Engineer: The target is bacterial small ribosomal subunit protein bS20: MANTKTAKKQILVSRRNQERNVHFKTMLKTSIKKARTAMAGEDKEAAKAALDAAVKRIYKSATKRLIKKQNASRKVSRLMLAFNRQFGEKAEA

The starting nanobody, numbered sequentially along its chain, is: QVQLVESGGGLVQAGGSLRLSCAASGRTDNILSMGWFRQAPGKEREFVAVVHYADGGTDYAHSVKGRFTISRDNAKNTVYLQMNSLKPEDTAVYYCAVLYLEEYHRVRWYWGQGTQVTVSS

The predicted pose of the binder on its target:
Amino acid sequence: MANTKTAKKQILVSRRNQERNVHFKTMLKTSIKKARTAMAGEDKEAAKAALDAAVKRIYKSATKRLIKKQNASRKVSRLMLAFNRQFGEKAEA
Amino acid sequence: QVQLVESGGGLVQAGGSLRLSCAASGRTDNILSMGWFRQAPGKEREFVAVVHYADGGTDYAHSVKGRFTISRDNAKNTVYLQMNSLKPEDTAVYYCAVLYLEEYHRVRWYWGQGTQVTVSS
């Protein structure tokens, strides 16, 4: 009987954690989408701000172990490539 | 303070091959990706190829996929670009590029000085 009571508590805690993680993952997806949408526009400064916000959220998600650090680094690199393709960087060196 | 040195550029006939190399030195502890961009006269700098440090995955521009291969020497912070089946349209200054993670989660590109690749018809 103690095992059944413990199992029911574990199910409730697991459900609460799952709901919180889904919410946080949705916020991450939304931030990345906002950055990509801003990159499709003409306002470089707005796109840079959205990109910086997405980068911060990606790394925060990795710190919370919602995504692996390898996945965070790849996501950031691909966003930075997308920004560079849209707005470029002139060869000023 | 990342320093990049490219080599391997030159003049080659169409259909030929070249191998570019780039070594990173200085602060190399937080490199996220390393690769190549190019700039033809009068055009914007465009992406060519990149290797991601975290998992070794690669990405290529559509115009070079199947002809160019990027590879990395993990021990030396060096990347290579093997360019095969070269076309006159590949003529450009090729820049080594490093994507670096700085403090406060800021990410930026560092650039080499470039190496000229000229493909004659």

Where do they meet?

Analyst: On a mostly helical surface in the target's C-terminal half. Binder Ser33 and His52 hydrogen-bond to target Ser77, while CDR2 aspartates form salt bridges with target Arg74 and Arg78. CDR3 covers target Tyr59, Val76, Met80 and Leu81. All structures and binding effects here are predicted rather than measured.

Engineer: Binder Arg108, in CDR3, only grazes target Met80. What does Arg108 to Tyr do?

Analyst: The mutant is a poorer predicted binder, and the model cannot place it reliably. So faint an original contact does little to explain the loss.

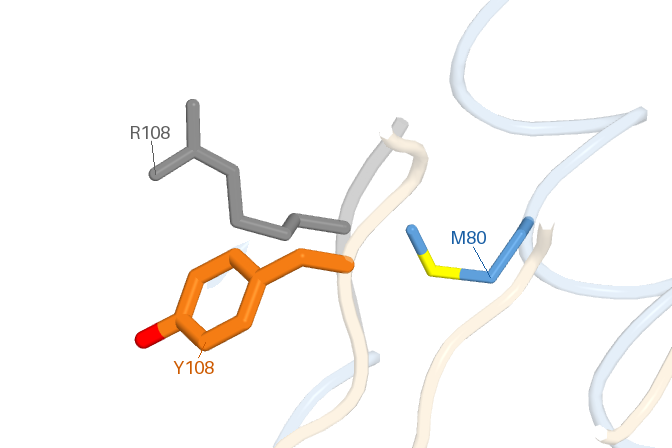
Arg108 to Tyr is shown near target Met80, with the old side chain gray, the new one orange and target residues blue. Throughout, dashed lines are the polar contacts of just the one model drawn; a bond that most other predictions lack is treated as absent in the text.

Engineer: What about Ser33 to Asn in CDR1 with His105 to Tyr in CDR3? The serine hydrogen-bonds to target Ser77, and the histidine rests against target Lys56 and Tyr59.

Analyst: The modelled interface improves, and this mutant becomes the incumbent. Both new residues keep those contacts, Tyr105 adds a hydrogen bond to target Thr63, and binder Asp55 gains packing against target Arg74. Longer polar side chains may reach their partners more easily, but neither change can take the credit alone.

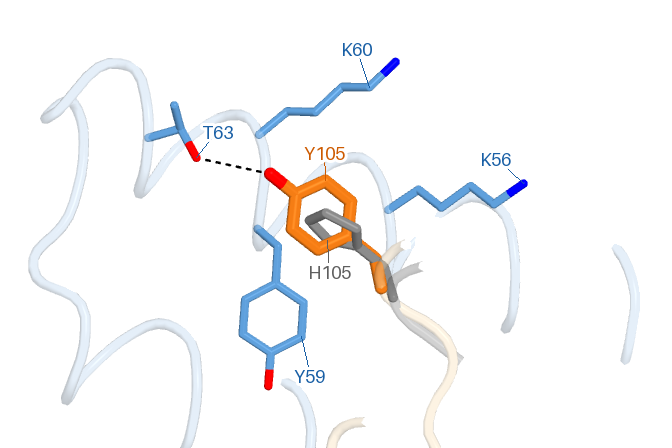
His105 to Tyr appears with target Lys56, Tyr59, Lys60 and Thr63.

Engineer: In CDR3, Leu101 lies against target Tyr59. How does Leu101 to Ile fare?

Analyst: Computed binding goes down. Isoleucine still meets Tyr59, but binder His52 and Tyr105 lose their hydrogen bonds to target Ser77 and Thr63, respectively. Branching nearer the backbone may nudge the loop out of position.

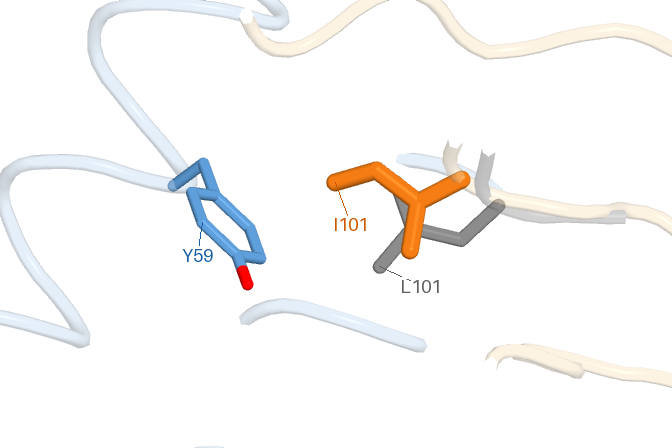
Leu101 to Ile is drawn beside target Tyr59.

Engineer: Leu32, in CDR1, lightly brushes target Tyr59, Ser73, Val76 and Ser77. What happens with Leu32 to Phe?

Analyst: The mutant is far less likely to bind, by the model. No dependable arrangement emerges, perhaps because a rigid ring cannot fit among those neighbours.

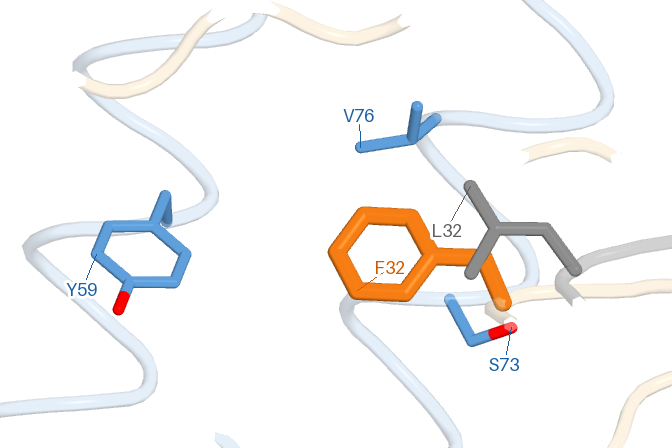
Leu32 to Phe appears with target Tyr59, Ser73 and Val76.

Engineer: And His52 to Thr? This CDR2 histidine contacts target Arg74 and Arg78 and hydrogen-bonds to Ser77.

Analyst: Computed binding drops sharply, leaving the binder's placement uncertain. Threonine can form hydrogen bonds, but is probably too short to replace the ring's reach and packing surface.

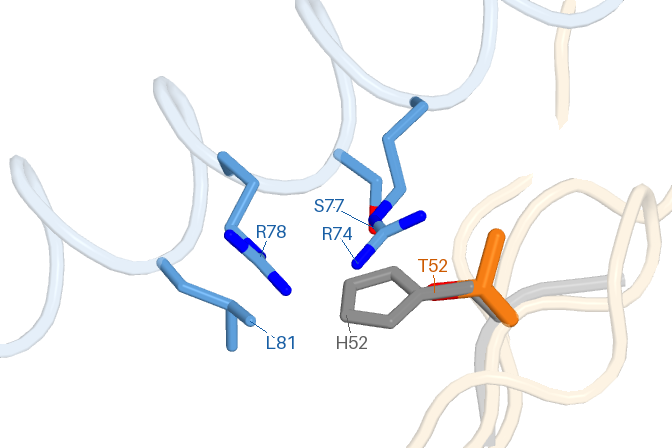
His52 to Thr is overlaid on the earlier pose, with target Arg74, Ser77, Arg78 and Leu81.

Engineer: Back at the binder leucine skimming target Tyr59, Ser73, Val76 and Ser77, what about Leu32 to Lys?

Analyst: It is far inferior by the score, with no trustworthy pose. Lysine is flexible, but partly burying its charge without an acidic partner may be costly.

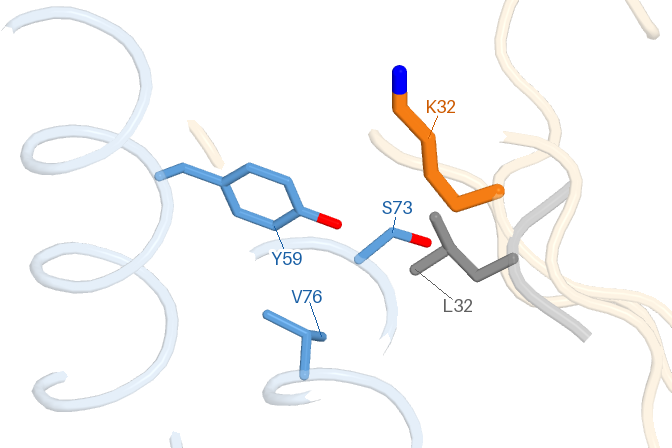
Leu32 to Lys is shown among target Tyr59, Ser73 and Val76.

Engineer: Leu99, in CDR3, sits against target Met80. What comes of Leu99 to Met?

Analyst: The modelled interface deteriorates greatly. Methionine keeps Met80 and also touches target Ser77, so the contacts don't explain it. Leucine's compact, less flexible shape may suit this spot.

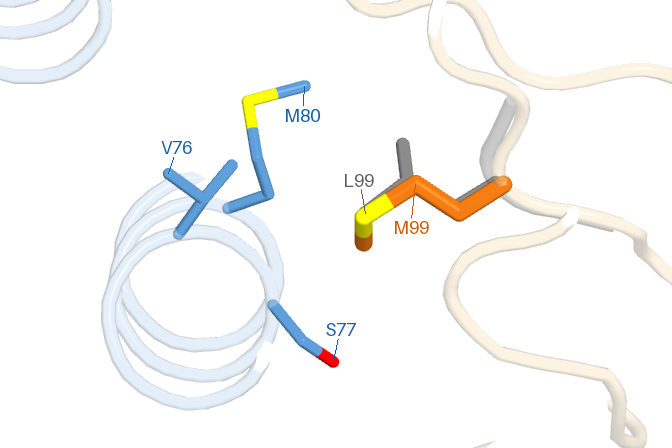
Leu99 to Met appears with target Val76, Ser77 and Met80.

Engineer: The incumbent's Asn33 hydrogen-bonds to target Ser77. How does Asn33 to His compare?

Analyst: It is a much poorer predicted binder and has no reliable placement. The bulkier ring may be unable to reproduce the amide's hydrogen-bond geometry.

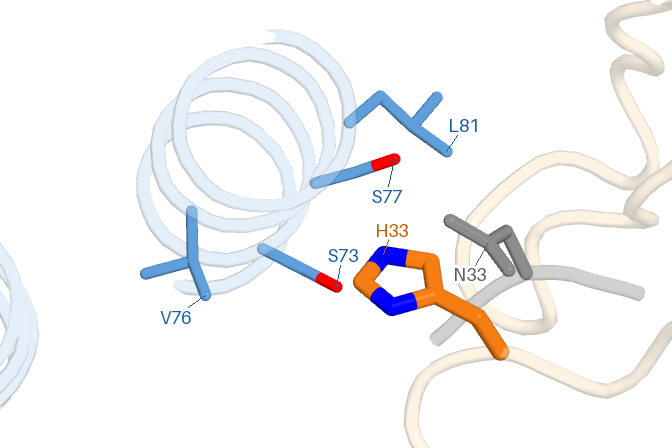
Asn33 to His is drawn with target Ser73, Val76, Ser77 and Leu81.

Engineer: In the incumbent, Arg108 just reaches target Ala93. What does Arg108 to Gln give?

Analyst: Computed binding goes up, and the change is carried forward. Gln108 only brushes target Glu92, so direct contact offers little explanation. The effect could be indirect, through the conformation of CDR3.

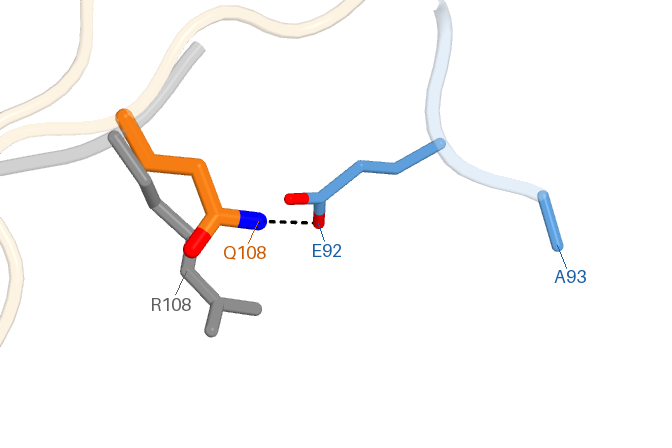
Arg108 to Gln appears near target Glu92 and Ala93.

Engineer: Binder Leu32 now rests on target Ser73 and has a backbone hydrogen bond to Ser77. What about Leu32 to Met?

Analyst: By the score, it is far inferior. Methionine contacts target Tyr59, Ser73 and Val76, but the Ser77 bond disappears. Although binder Asp55 gains a salt bridge to target Arg74, binder His52 loses target Arg78, and binder Ala54 loses target Gln70 and Ser73. The longer side chain may unsettle neighbouring CDR2.

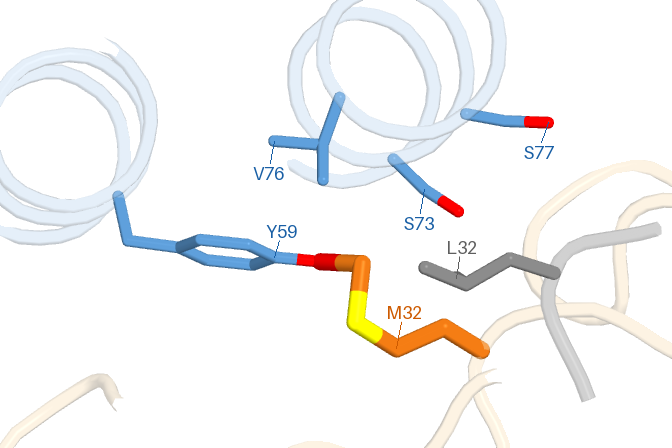
Leu32 to Met is shown with target Tyr59, Ser73, Val76 and Ser77.

Engineer: Suppose Leu32 to Tyr comes with Tyr105 to Ile. The leucine engages target Ser73 and Ser77, and Tyr105 lies along target Lys56 and Tyr59.

Analyst: The model finds this mutant much less likely to bind and gives it no convincing pose. Crowding at position 32 would fit the earlier results, though losing the ring at 105 may contribute too.

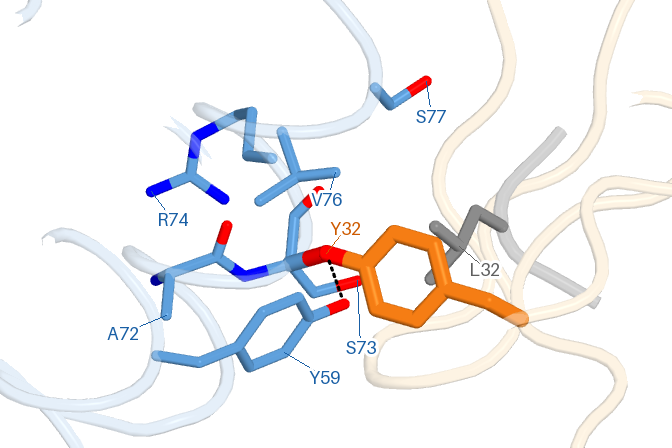
Leu32 to Tyr appears among target residues including Tyr59, Ser73, Val76 and Ser77.

Engineer: How about Leu101 to Met, where the binder's leucine meets target Tyr59?

Analyst: Computed binding falls steeply. The Tyr59 contact survives, and CDR2 gains packing with target Gln70 and salt bridges to Arg74 and Arg78. However, binder Leu32 loses its backbone bond to target Ser77, binder His52 its packing there, and framework Phe47 its contact with target Arg85. Extra salt bridges apparently cannot offset that altered fit.

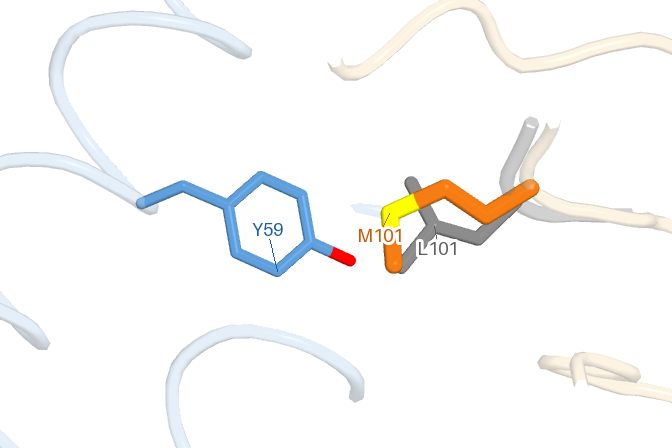
Leu101 to Met is drawn next to target Tyr59.

Engineer: Take Asn33 to Pro with Asp55 to Trp. The asparagine bonds to target Ser77's side chain and backbone, while the aspartate contacts target Arg74 and pairs with Arg78.

Analyst: The mutant is a far poorer predicted binder whose position is unresolved. Proline lacks the amide and constrains the backbone, while tryptophan replaces a complementary charge with bulk. Either could be responsible.

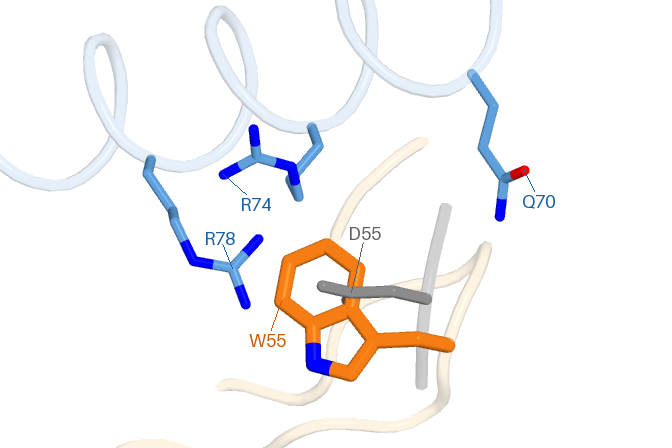
Asp55 to Trp is superimposed on the earlier pose, with target Gln70, Arg74 and Arg78.

Engineer: And Asp55 to Asn with Leu99 to Tyr? The aspartate engages those same target arginines, and the leucine touches target Met80.

Analyst: The modelled interface deteriorates severely, and no credible pose remains. Neutral asparagine cannot form the salt bridge, and tyrosine may crowd the hydrophobic patch, but their effects cannot be separated here.

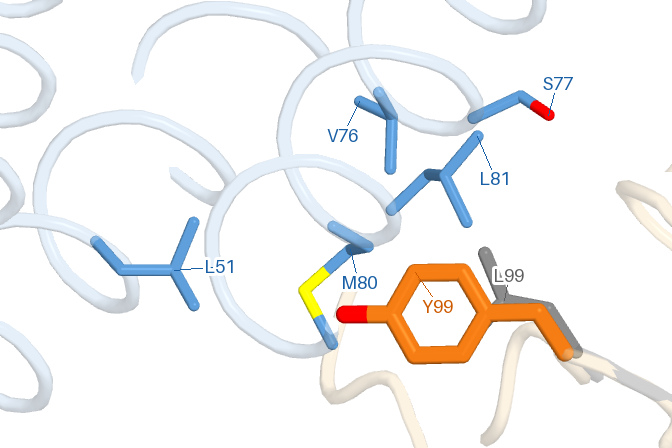
Leu99 to Tyr is overlaid on the earlier pose, near target Val76, Ser77, Met80 and Leu81.

Engineer: Binder Tyr105 leans on target Lys56 and Tyr59. What does Tyr105 to Phe do?

Analyst: Computed binding is essentially unchanged, so the incumbent keeps tyrosine. Phenylalanine retains only the Tyr59 contact, suggesting that the hydroxyl and the Lys56 contact add little in this design.

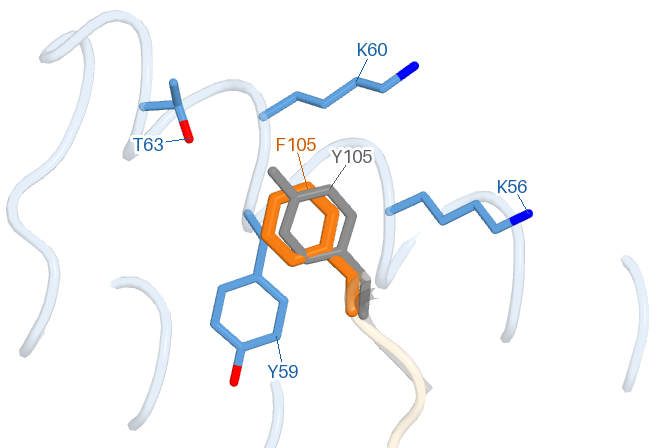
Tyr105 to Phe appears with target Lys56, Tyr59, Lys60 and Thr63.

Engineer: What about Asn33 to Gln, given the asparagine's bonds to the side chain and backbone of target Ser77?

Analyst: Binding becomes far less likely, by the model. Glutamine bonds to target Ser73's backbone instead, and the pose shifts. Binder Tyr105 picks up target Lys60, while binder Trp109 trades target Leu81 for Met80. The extra methylene probably puts the amide out of register with Ser77.

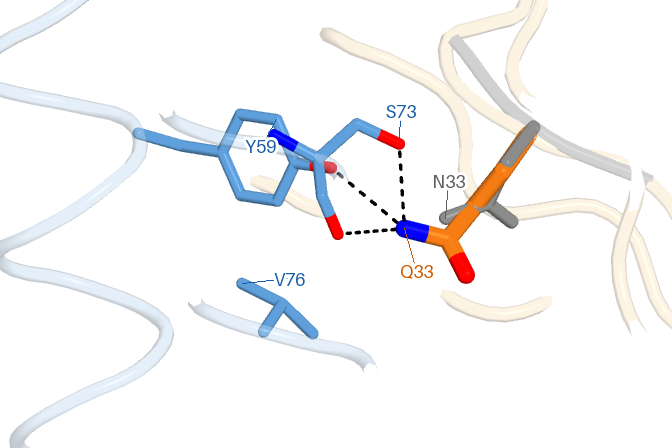
Asn33 to Gln is shown with target Tyr59, Ser73 and Val76, the old binder overlaid on the new pose.

Engineer: Binder Leu101 still touches target Tyr59. How does Leu101 to Arg fare?

Analyst: It is superior by the score and becomes the incumbent. Arginine keeps that contact, while binder Asp59 loses its contact with target Leu81. The flat, charged guanidinium group may suit the aromatic ring in a way leucine, isoleucine and methionine cannot, though the contacts don't establish this.

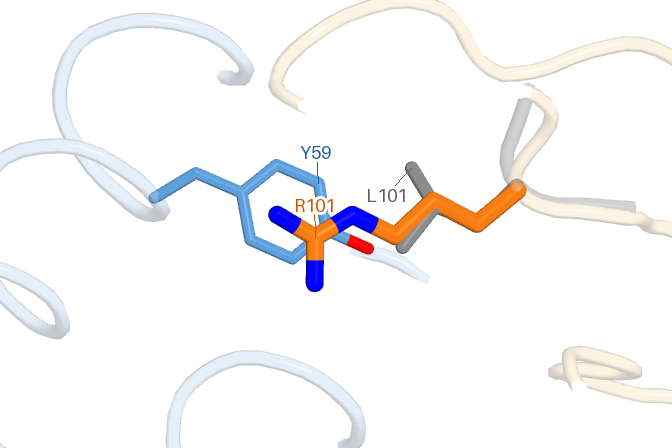
Leu101 to Arg is shown beside target Tyr59.

Engineer: Binder Gln108 makes glancing contact with target Glu92. What follows from Gln108 to Ala?

Analyst: The modelled interface is about as good as before, and glutamine stays. Alanine sits against Glu92, so the amide seems dispensable.

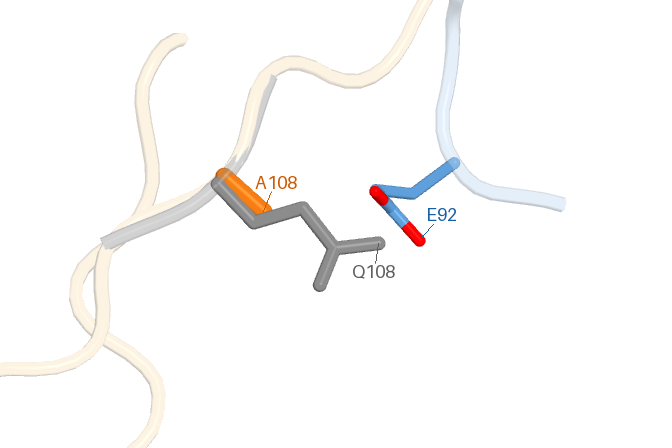
Gln108 to Ala appears beside target Glu92.

Engineer: Which design is best overall?

Analyst: The incumbent carrying Ser33 to Asn, Leu101 to Arg, His105 to Tyr and Arg108 to Gln. It is a far better predicted binder than the start, with a confidently modelled interface: QVQLVESGGGLVQAGGSLRLSCAASGRTDNILNMGWFRQAPGKEREFVAVVHYADGGTDYAHSVKGRFTISRDNAKNTVYLQMNSLKPEDTAVYYCAVLYREEYYRVQWYWGQGTQVTVSS

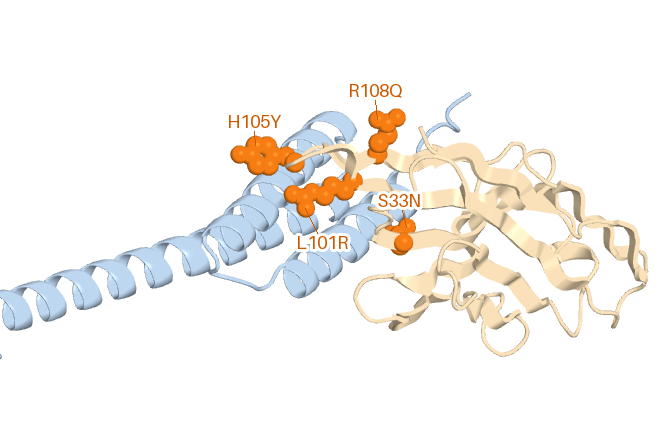
The final complex shows the target in pale blue and the binder in pale orange, with changed side chains as orange spheres.

Engineer: What does this target want from a binder?

Analyst: The predictions favor a precise polar fit around target Ser77, supplied by binder Asn33, His52 and a backbone bond from Leu32. Beside it, an acidic side chain at binder position 55 complements target Arg78, although that position is never changed alone.

They also favor hydrophobic cover over target Val76, Met80 and Leu81, from binder Phe47, Val50, Leu99, Val107 and Trp109, with framework Phe37 and Trp111 reaching target Asn84. Of these, only Leu99 is varied. Against target Tyr59, the model prefers arginine at binder position 101 and accepts tyrosine or phenylalanine at 105. At peripheral position 108, glutamine or alanine serves.

The changes to avoid, by these predictions, are longer or aromatic replacements for binder Leu32, histidine or glutamine at 33, threonine at 52, methionine at 99, isoleucine or methionine at 101, and tyrosine at 108. Near target Ser77 and Met80, even conservative changes can sharply lower computed binding, whatever new contacts they add.